Tuning a nanobody against a DUF167 domain

A protein surface that mixes charged side chains, oily groups and exposed backbone poses a chemical problem: a binder must repay each polar group it strips of water while fitting the nonpolar ones closely. Here that surface belongs to a DUF167 domain-containing protein from the Parcubacteria group. Every structure and binding verdict below comes from computation, not experiment.

Target sequence: MKEYRIKVLAEQKRESVERARDGRLLVSVNAKRVEGRANERARGLVAEFLSVPVCDVSIVRGHNLPTKTIRVRTA

Starting nanobody: QVQLVESGGGLVQAGGSLRLSCAASGYTSSILAIGWFRQAPGKEREGVAAMLWRSGVELYADSVKGRFTISRDKGKNTVYLQMDSLKPEDTATYYCAAKVRTGSGRYVEHWGQGTQVTVSS

The predicted pose of the binder on its target:
């Protein structure tokens, strides 16, 4: 299990994932800022960035905040 | 099973441009990402740019942002690296690499043989 701090920016024209120097993932999504939609798209991009199945990526803290903690199930 | 063929390297003056190509062939339906790494003599290999295959998200090292552009022809499983405003410190062997999913959620990396890029001042 590994945890990441991420910051999610919703409603962006371009989607991106960047690793900041402090270890956070900066995730821009083209999804509306409605509960659940931006979070689901962010999970998908993070999963692809880390090369893991999306079902192994969960938000464990900060569901309603731009800065969230995710947990990644590792094998 | 996946084979990567690089092309486009060469000698160029500072400020010039080159375009690298990487064509993937074989069992390509499981490609997760294709990208470029480089290694200069005496230095560690570093990532340059990559493309996440499903989303098309482009990733860049800070040292090349604004100068290098990764793109793809998804129909041919080919990625390109357009390198503009080249500097002598970009001199390196450039490697194409692909992450390819195996069974059970793991992946393997496939690497090309590398192409030399030399930037003279």
């Amino acid at each position: 299990m590994k945890e990441y701090r991420i910051k999610v920016l919703a409603e962006q024209k371009r989607e991106s994932v960047e690793r900041a120097r402090d270890g956070r993932l900066l995730v821009s999504v083209n999804a509306k800022r409605v509960e659940g939609r931006a979070n689901e798209r962010a999970r998908g991009l993070v999963a692809e960035f880390l090369s893991v199945p999306v079902c192994d990526v969960s938000i464990v803290r900060g569901h309603n905040l731009p800065t969230k903690t995710i947990r990644v199930r590792t094998a | 099973q996946v084979q990567l063929v690089e092309s486009g390297g060469g000698l160029v003056q500072a400020g010039g441009s080159l375009r690298l190509s990487c064509a993937a062939s074989g069992y390509t339906s499981s490609i997760l990402a294709i990208g470029w790494f480089r290694q200069a003599p005496g230095k560690e290999r570093e990532g340059v740019a990559a493309m996440l295959w499903r989303s098309g998200v482009e990733l860049y090292a800070d040292s090349v942002k604004g100068r290098f552009t990764i793109s793809r022809d998804k129909g041919k499983n080919t990625v390109y690296l357009q390198m503009d405003s080249l500097k002598p410190e970009d001199t390196a062997t450039y490697y194409c690499a692909a992450k390819v999913r195996t069974g059970s959620g793991r992946y393997v990396e496939h690497w090309g043989q590398g192409t030399q890029v030399t930037v003279s001042s």

Numbering runs sequentially along each chain, without an antibody scheme. All mutations are in the nanobody, and each design is built from and compared with the best design so far. At first that is the starting nanobody, which has no reliable modelled pose on the target.

1. Problem: Suppose someone swaps in L52E+G105R+Y107S. Is that a predicted upgrade for binding? Solution: No, a downgrade. CDR2 trades a leucine for an acid, while CDR3 gains an arginine and loses a ring. Neither design docks convincingly, so contacts cannot explain the drop.

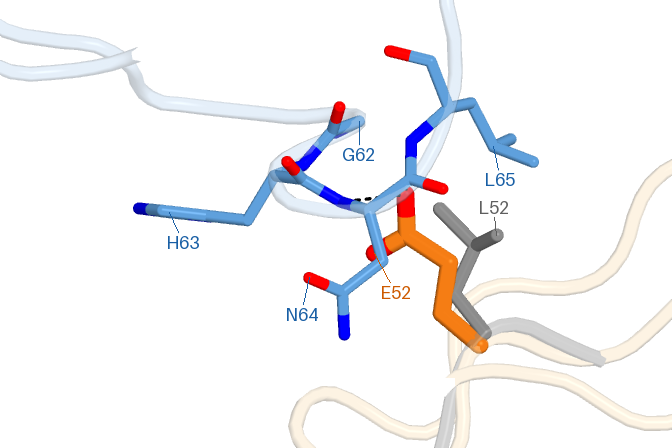
L52E near target His63 and Leu65, with the old binder laid onto the new pose; old side chains are gray, new ones orange and target residues blue. Here and below, any dashes link polar atoms that lie close in one sampled model; the text goes by what most predictions agree on, which may be fewer bonds.

2. Problem: Does E58F+L59A give better predicted affinity than the best design so far? Solution: No, poorer affinity. A ring replaces a CDR2 charge and its neighbor shrinks, but the placement remains uncertain and the mutations are dropped.

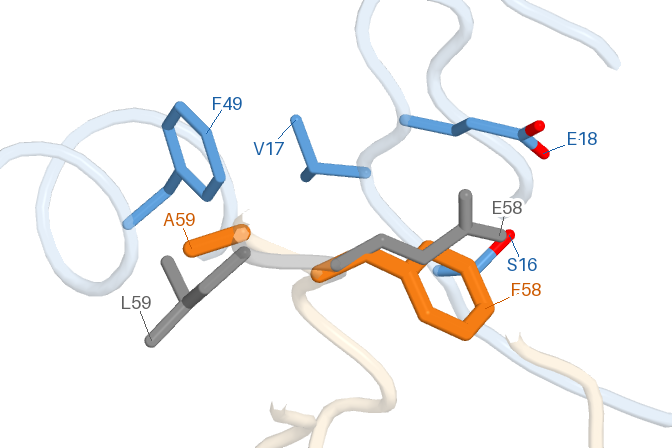
E58F+L59A near target Ser16, Val17, Glu18 and Phe49, with the old binder overlaid on the new pose.

3. Problem: Which direction does modelled binding move with S55P+K99E+Y107D? Solution: Downward. Proline constrains CDR2 and two acids make CDR3 more negative. No trustworthy pose shows which change matters.

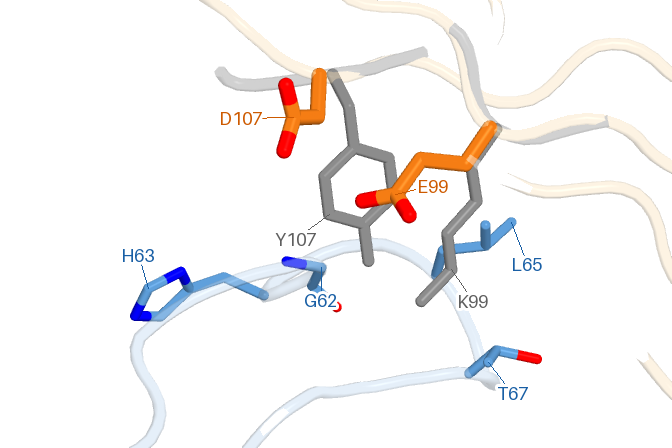
K99E+Y107D near target His63, Leu65 and Thr67, with the old binder overlaid.

4. Problem: What is the expected binding outcome of V57R+Y107L? Solution: Probably diminished binding. CDR2 gains a long positive side chain and CDR3 loses an aromatic one, with no dependable contacts to interpret.

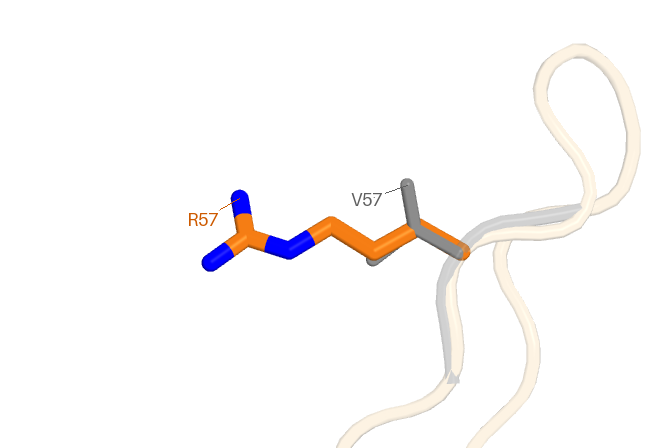
V57R, with the old binder overlaid and no target residue close enough to draw.

5. Problem: Would L52N+V57Y be a predicted upgrade? Solution: No, a downgrade. An amide and a phenol replace two aliphatic CDR2 side chains, and the nanobody still finds no definite seat.

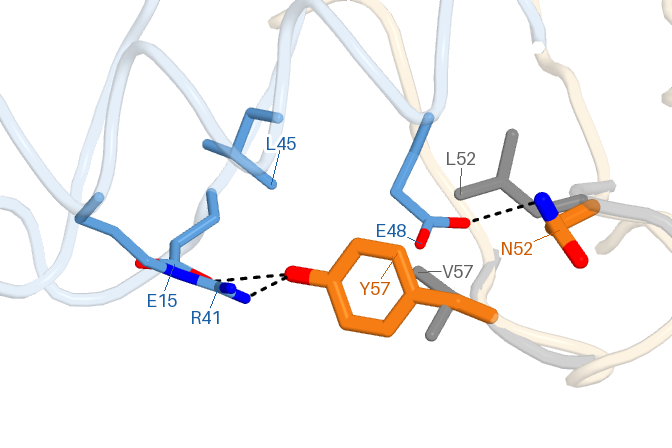
L52N+V57Y near target Glu15, Arg41, Leu45 and Glu48, with the old binder overlaid.

6. Problem: Does L52V+L59Y give better computed affinity? Solution: No, poorer affinity. One CDR2 leucine shrinks and another becomes aromatic, leaving the binding mode unresolved.

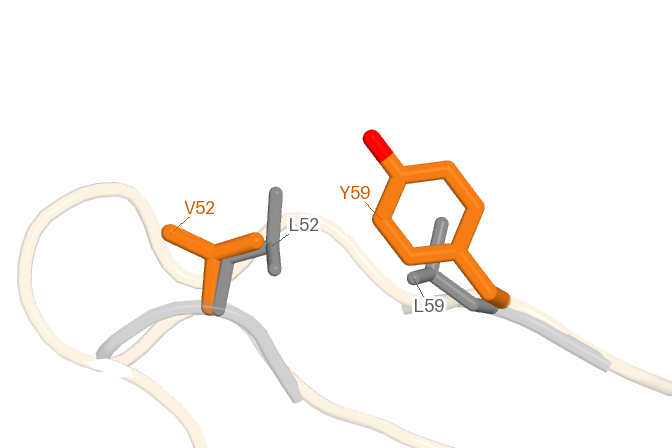
L52V+L59Y, with the old binder overlaid and no target residue within drawing range.

7. Problem: Which way does predicted binding move with R54T+S55K+V57N? Solution: Downward. A positive charge shifts one place along CDR2 and position 57 turns polar. The pose is too doubtful to supply a reason.

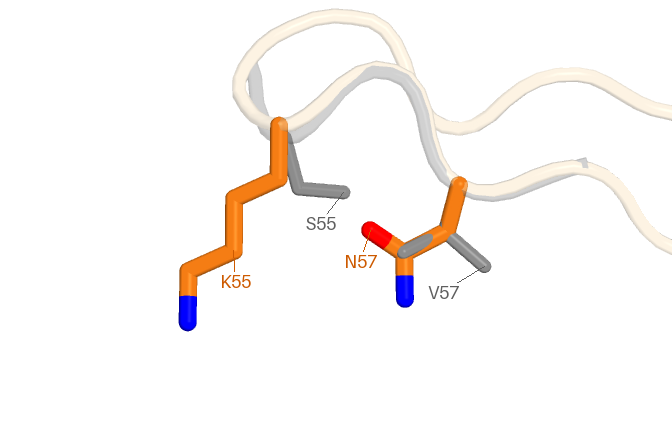
S55K+V57N, with the old binder overlaid and no target residue near enough to show.

8. Problem: What is the expected outcome of R54Y+S55T? Solution: Probably diminished binding. CDR2 exchanges a charge for a ring and gains a branched side chain, again without a credible interface.

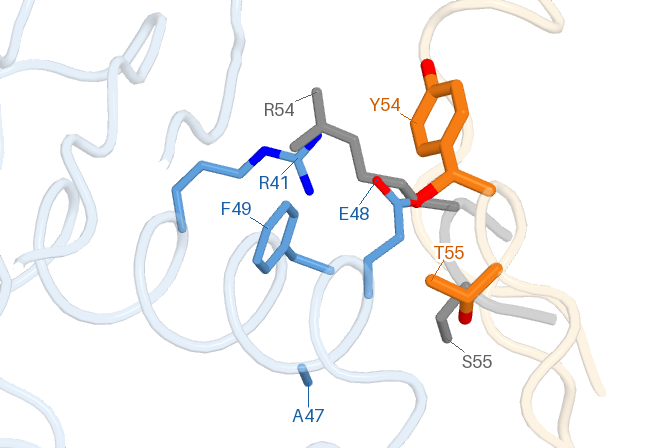
R54Y+S55T near target Arg41, Glu48 and Phe49, with the old binder overlaid.

9. Problem: Suppose someone swaps in L32F+L52I+L59F. Is that an upgrade for modelled binding? Solution: No, a downgrade. Reshaping three hydrophobic side chains in CDR1 and CDR2 does not settle the pose. The starting nanobody remains the best design so far.

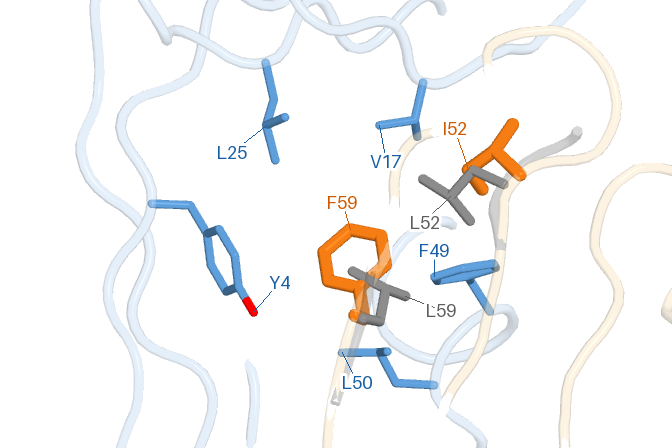
L52I+L59F near target Val17, Leu25, Phe49 and Leu50, with the old binder overlaid.

10. Problem: Does A33I+K99R give better predicted affinity than the best design so far? Solution: Yes, better affinity. A credible pose appears. In CDR3, Arg99 hydrogen-bonds to target Ser51, in the loop just past a helix, while Ile33 in CDR1 brushes target Glu48, Phe49 and Ser51. Arginine offers more hydrogen-bond donors than lysine, and isoleucine fills more space than alanine. Either could help, and both are carried forward.

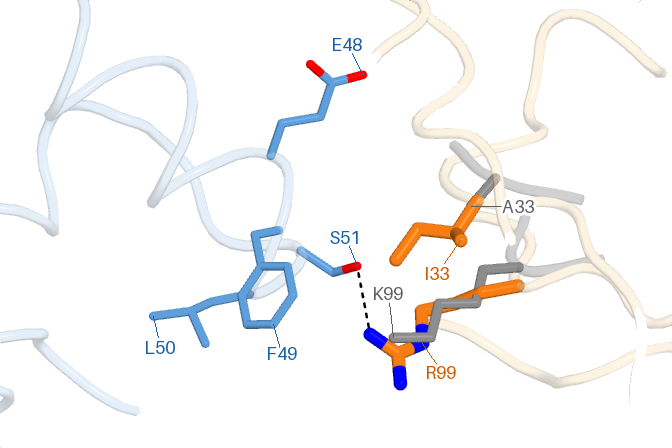
A33I+K99R beside target Glu48, Phe49, Leu50 and Ser51.

11. Problem: Which direction does modelled binding move with E58F+Y107L? Solution: Nowhere; it stays about flat. Binder Glu58 gives up a salt bridge with target Arg14, and its replacement only grazes target Ser16 and Val17. Leu107 rests against target Ser51, as the tyrosine does. Elsewhere, binder Lys65 meets target Glu18, and binder Arg101 bonds to the backbone of target Ser51. Gains and losses may cancel, and neither mutation is kept.

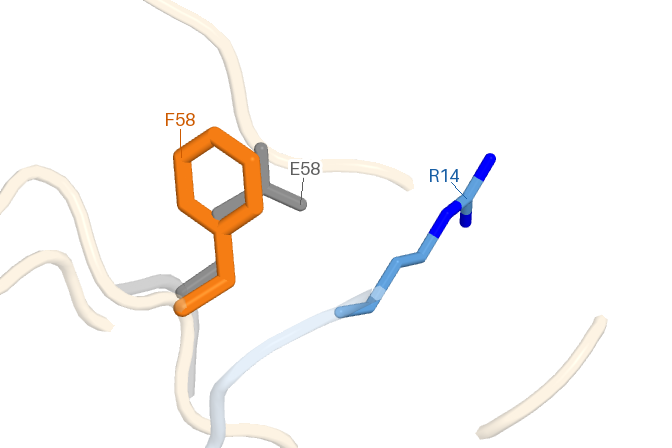
E58F beside target Arg14.

12. Problem: What is the expected binding outcome of S55T+R99K? Solution: Probably greatly diminished binding. The pose becomes unreliable. Before mutation, binder Ser55 hydrogen-bonds to target Glu48 through both backbone and side chain, and binder Arg99 holds target Ser51. Threonine's extra methyl may crowd the first site, or lysine may serve the second poorly. The pair cannot be separated, and both are discarded.

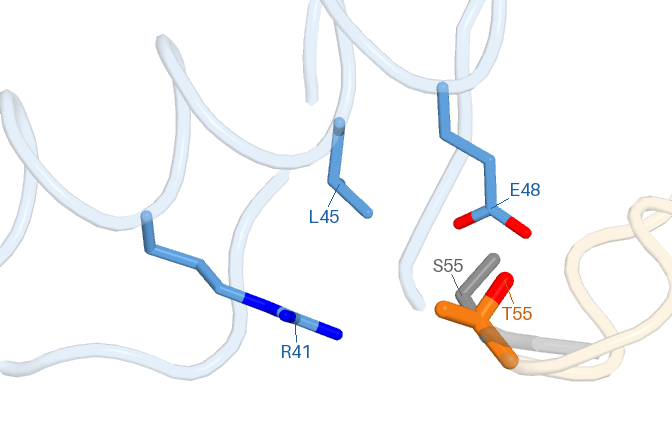
S55T near target Arg41, Leu45 and Glu48, with the variant laid onto the earlier pose.

13. Problem: Would V57A+E58F+R106G be a predicted upgrade? Solution: Yes, an upgrade. Binder position 58 again loses its salt bridge, but now Phe58 lies against target Arg14, Glu15 and Ser16. Its backbone pairs with that of target Glu15 and Val17, as neighboring strands do in a sheet. Binder Ala57 keeps the valine's contacts with target Glu15 and Leu45 but releases Ser16. CDR3 position 106 has no lasting contact before or after. The smaller Ala57 may let the strands approach, though no design isolates this. Since E58F also appears in designs 2 and 11, its value seems to depend on context. All three mutations stay.

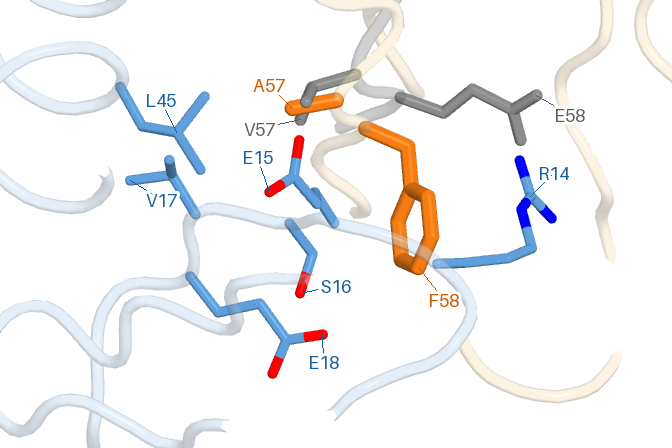
V57A+E58F beside target Arg14 through Glu18 and Leu45.

14. Problem: Does I34M+L59A give better computed affinity? Solution: Yes, better affinity. Binder Leu59 sits against target Val17 and Phe49, whereas Ala59 only skims Val17 and Glu18. Binder Ala57 also loses target Leu45, but the backbone of framework Tyr60 gains a hydrogen bond to target Glu18. Less bulk may let the nanobody follow the strand further. CDR1 position 34 makes no persistent target contact in either form, though it could act indirectly. Both mutations are carried forward.

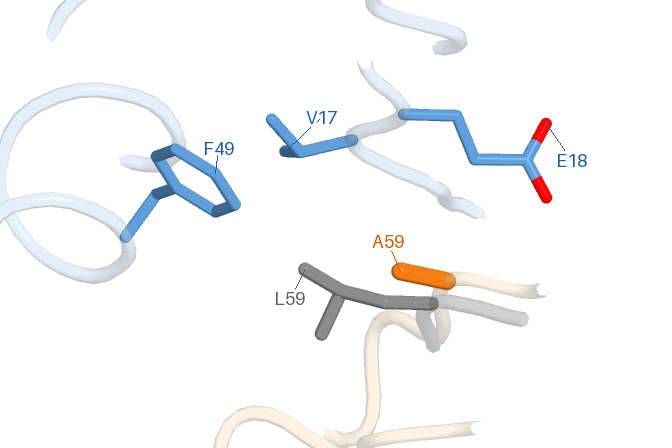
L59A beside target Val17, Glu18 and Phe49.

15. Problem: Which direction does predicted binding move with L32G+F58L? Solution: Steeply downward. Binder Leu58 keeps the backbone pairing but loses the ring's packing against target Arg14, Glu15 and Ser16. The bond from binder Tyr60 to target Glu18 also goes. In CDR1, Leu32 lightly touches target Glu48 and Ser51, while Gly32 reaches only Glu48. Backbone pairing alone appears insufficient, although glycine may also loosen CDR1. Neither mutation is kept.

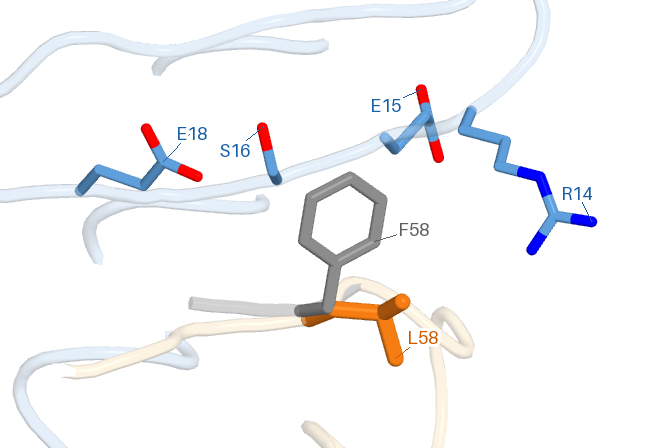
F58L beside target Arg14, Glu15, Ser16 and Glu18.

16. Problem: What is the expected outcome of F58Y+R101W? Solution: Probably much diminished binding. No dependable pose survives. Tyrosine adds a hydroxyl to the binder ring that lies along the target strand, and tryptophan replaces a CDR3 arginine that grazes target Ser51. Either might fit badly, and both are dropped.

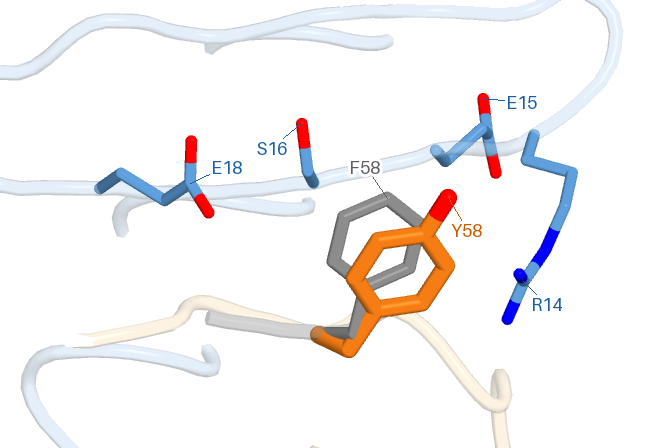
F58Y near target Arg14, Glu15, Ser16 and Glu18, with the variant laid onto the earlier pose.

17. Problem: Suppose someone swaps in I33L+Y107N. Is that a predicted upgrade? Solution: No, a large downgrade. Binder Leu33 loses isoleucine's light contacts with target Glu48, Phe49 and Ser51. Binder Asn107 scarcely reaches Ser51, against which the tyrosine packs, and the backbone of binder Trp53 loses its bond to target Glu48. Leucine preserves the packing at position 107 in design 11, so nonpolar bulk may matter there, though I33L could equally be responsible. Both are set aside.

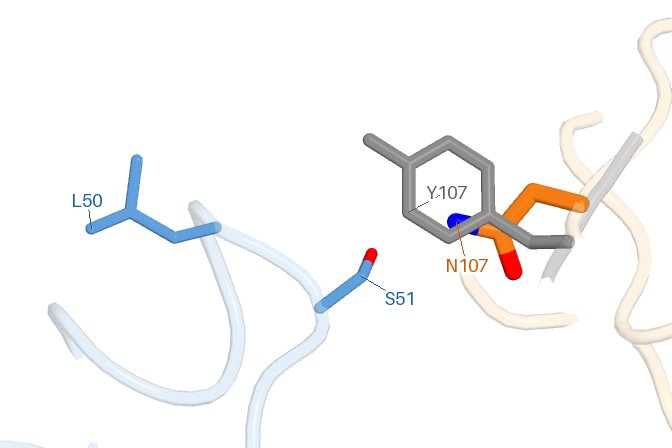
Y107N beside target Leu50 and Ser51.

18. Problem: Does G56Y+R99Y give better modelled affinity? Solution: No, far poorer affinity. The placement becomes uncertain. Binder Arg99 bonds to both the backbone of target Phe49 and Ser51, which tyrosine's single hydroxyl is unlikely to reproduce. Binder Gly56 has no stable target contact, but may permit a CDR2 turn that tyrosine strains. Neither change stays.

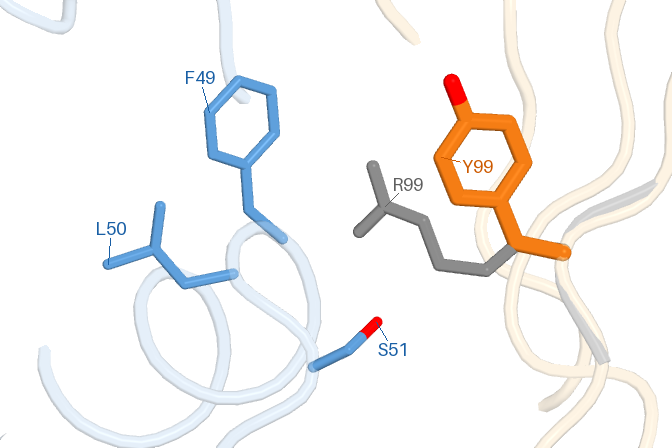
R99Y near target Phe49, Leu50 and Ser51, with the variant laid onto the earlier pose.

19. Problem: Which way does predicted binding move with L52I+F58Y? Solution: Sharply downward. The model no longer places the nanobody reliably. Binder Leu52 nestles against target Glu48 and Phe49, and isoleucine's branch nearer the backbone may spoil that fit. Both designs containing F58Y lose the pose, which casts suspicion on the hydroxyl, but each has a second mutation. Both changes are dropped.

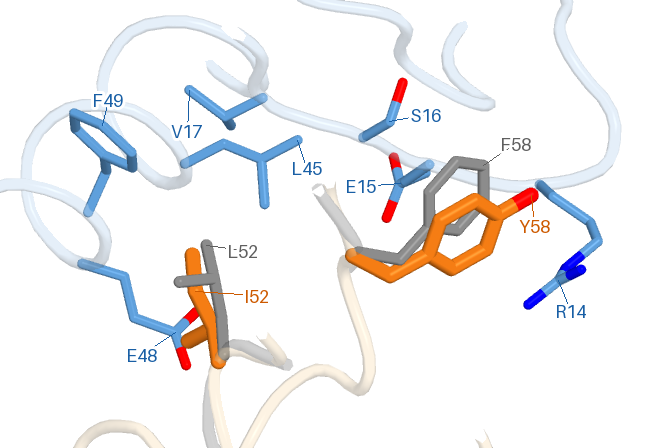
L52I+F58Y near target Arg14 through Val17, Glu48 and Phe49, with the variant laid onto the earlier pose.

The overall best is design 14, carrying A33I+I34M+V57A+E58F+L59A+K99R+R106G. Its predicted binding is far better than the starting nanobody's, although the modelled interface is only moderately confident.

Final nanobody: QVQLVESGGGLVQAGGSLRLSCAASGYTSSILIMGWFRQAPGKEREGVAAMLWRSGAFAYADSVKGRFTISRDKGKNTVYLQMDSLKPEDTATYYCAARVRTGSGGYVEHWGQGTQVTVSS

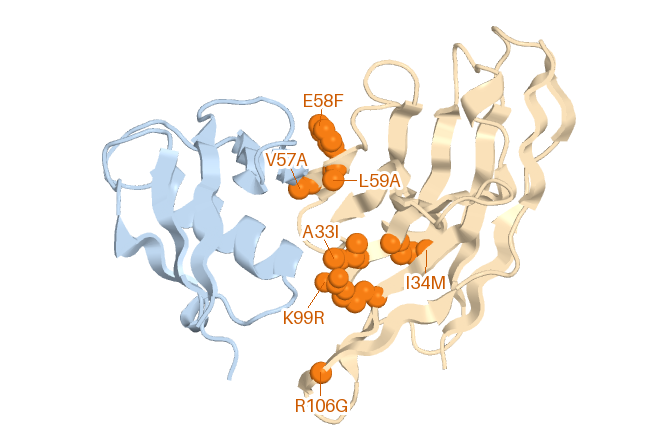
The final complex, with the target pale blue, the binder pale orange and side chains that differ from the start as orange spheres.

The predictions favor a binder that holds two parts of this target. Along the target's Arg14 to Glu18 stretch, they favor Phe58 for packing and backbone pairing, flanked by small alanines at 57 and 59. The binder's framework extends this grip to target Glu18 through the Tyr60 backbone and a Lys65 salt bridge.

At the helix end, target Glu48 accepts hydrogen bonds from the backbone of binder Trp53, Arg54 and Ser55 and from the Ser55 hydroxyl, while binder Leu52 covers Glu48 and Phe49. The predictions favor arginine at binder position 99 to engage target Phe49 and Ser51, with isoleucine at 33 and a large side chain such as Tyr107 nearby.

They disfavor replacing Leu52, Ser55 or Arg99, using leucine or tyrosine at 58, enlarging Gly56, and putting a small polar residue at 107. Each warning comes from combined mutations, so none is established for a single position.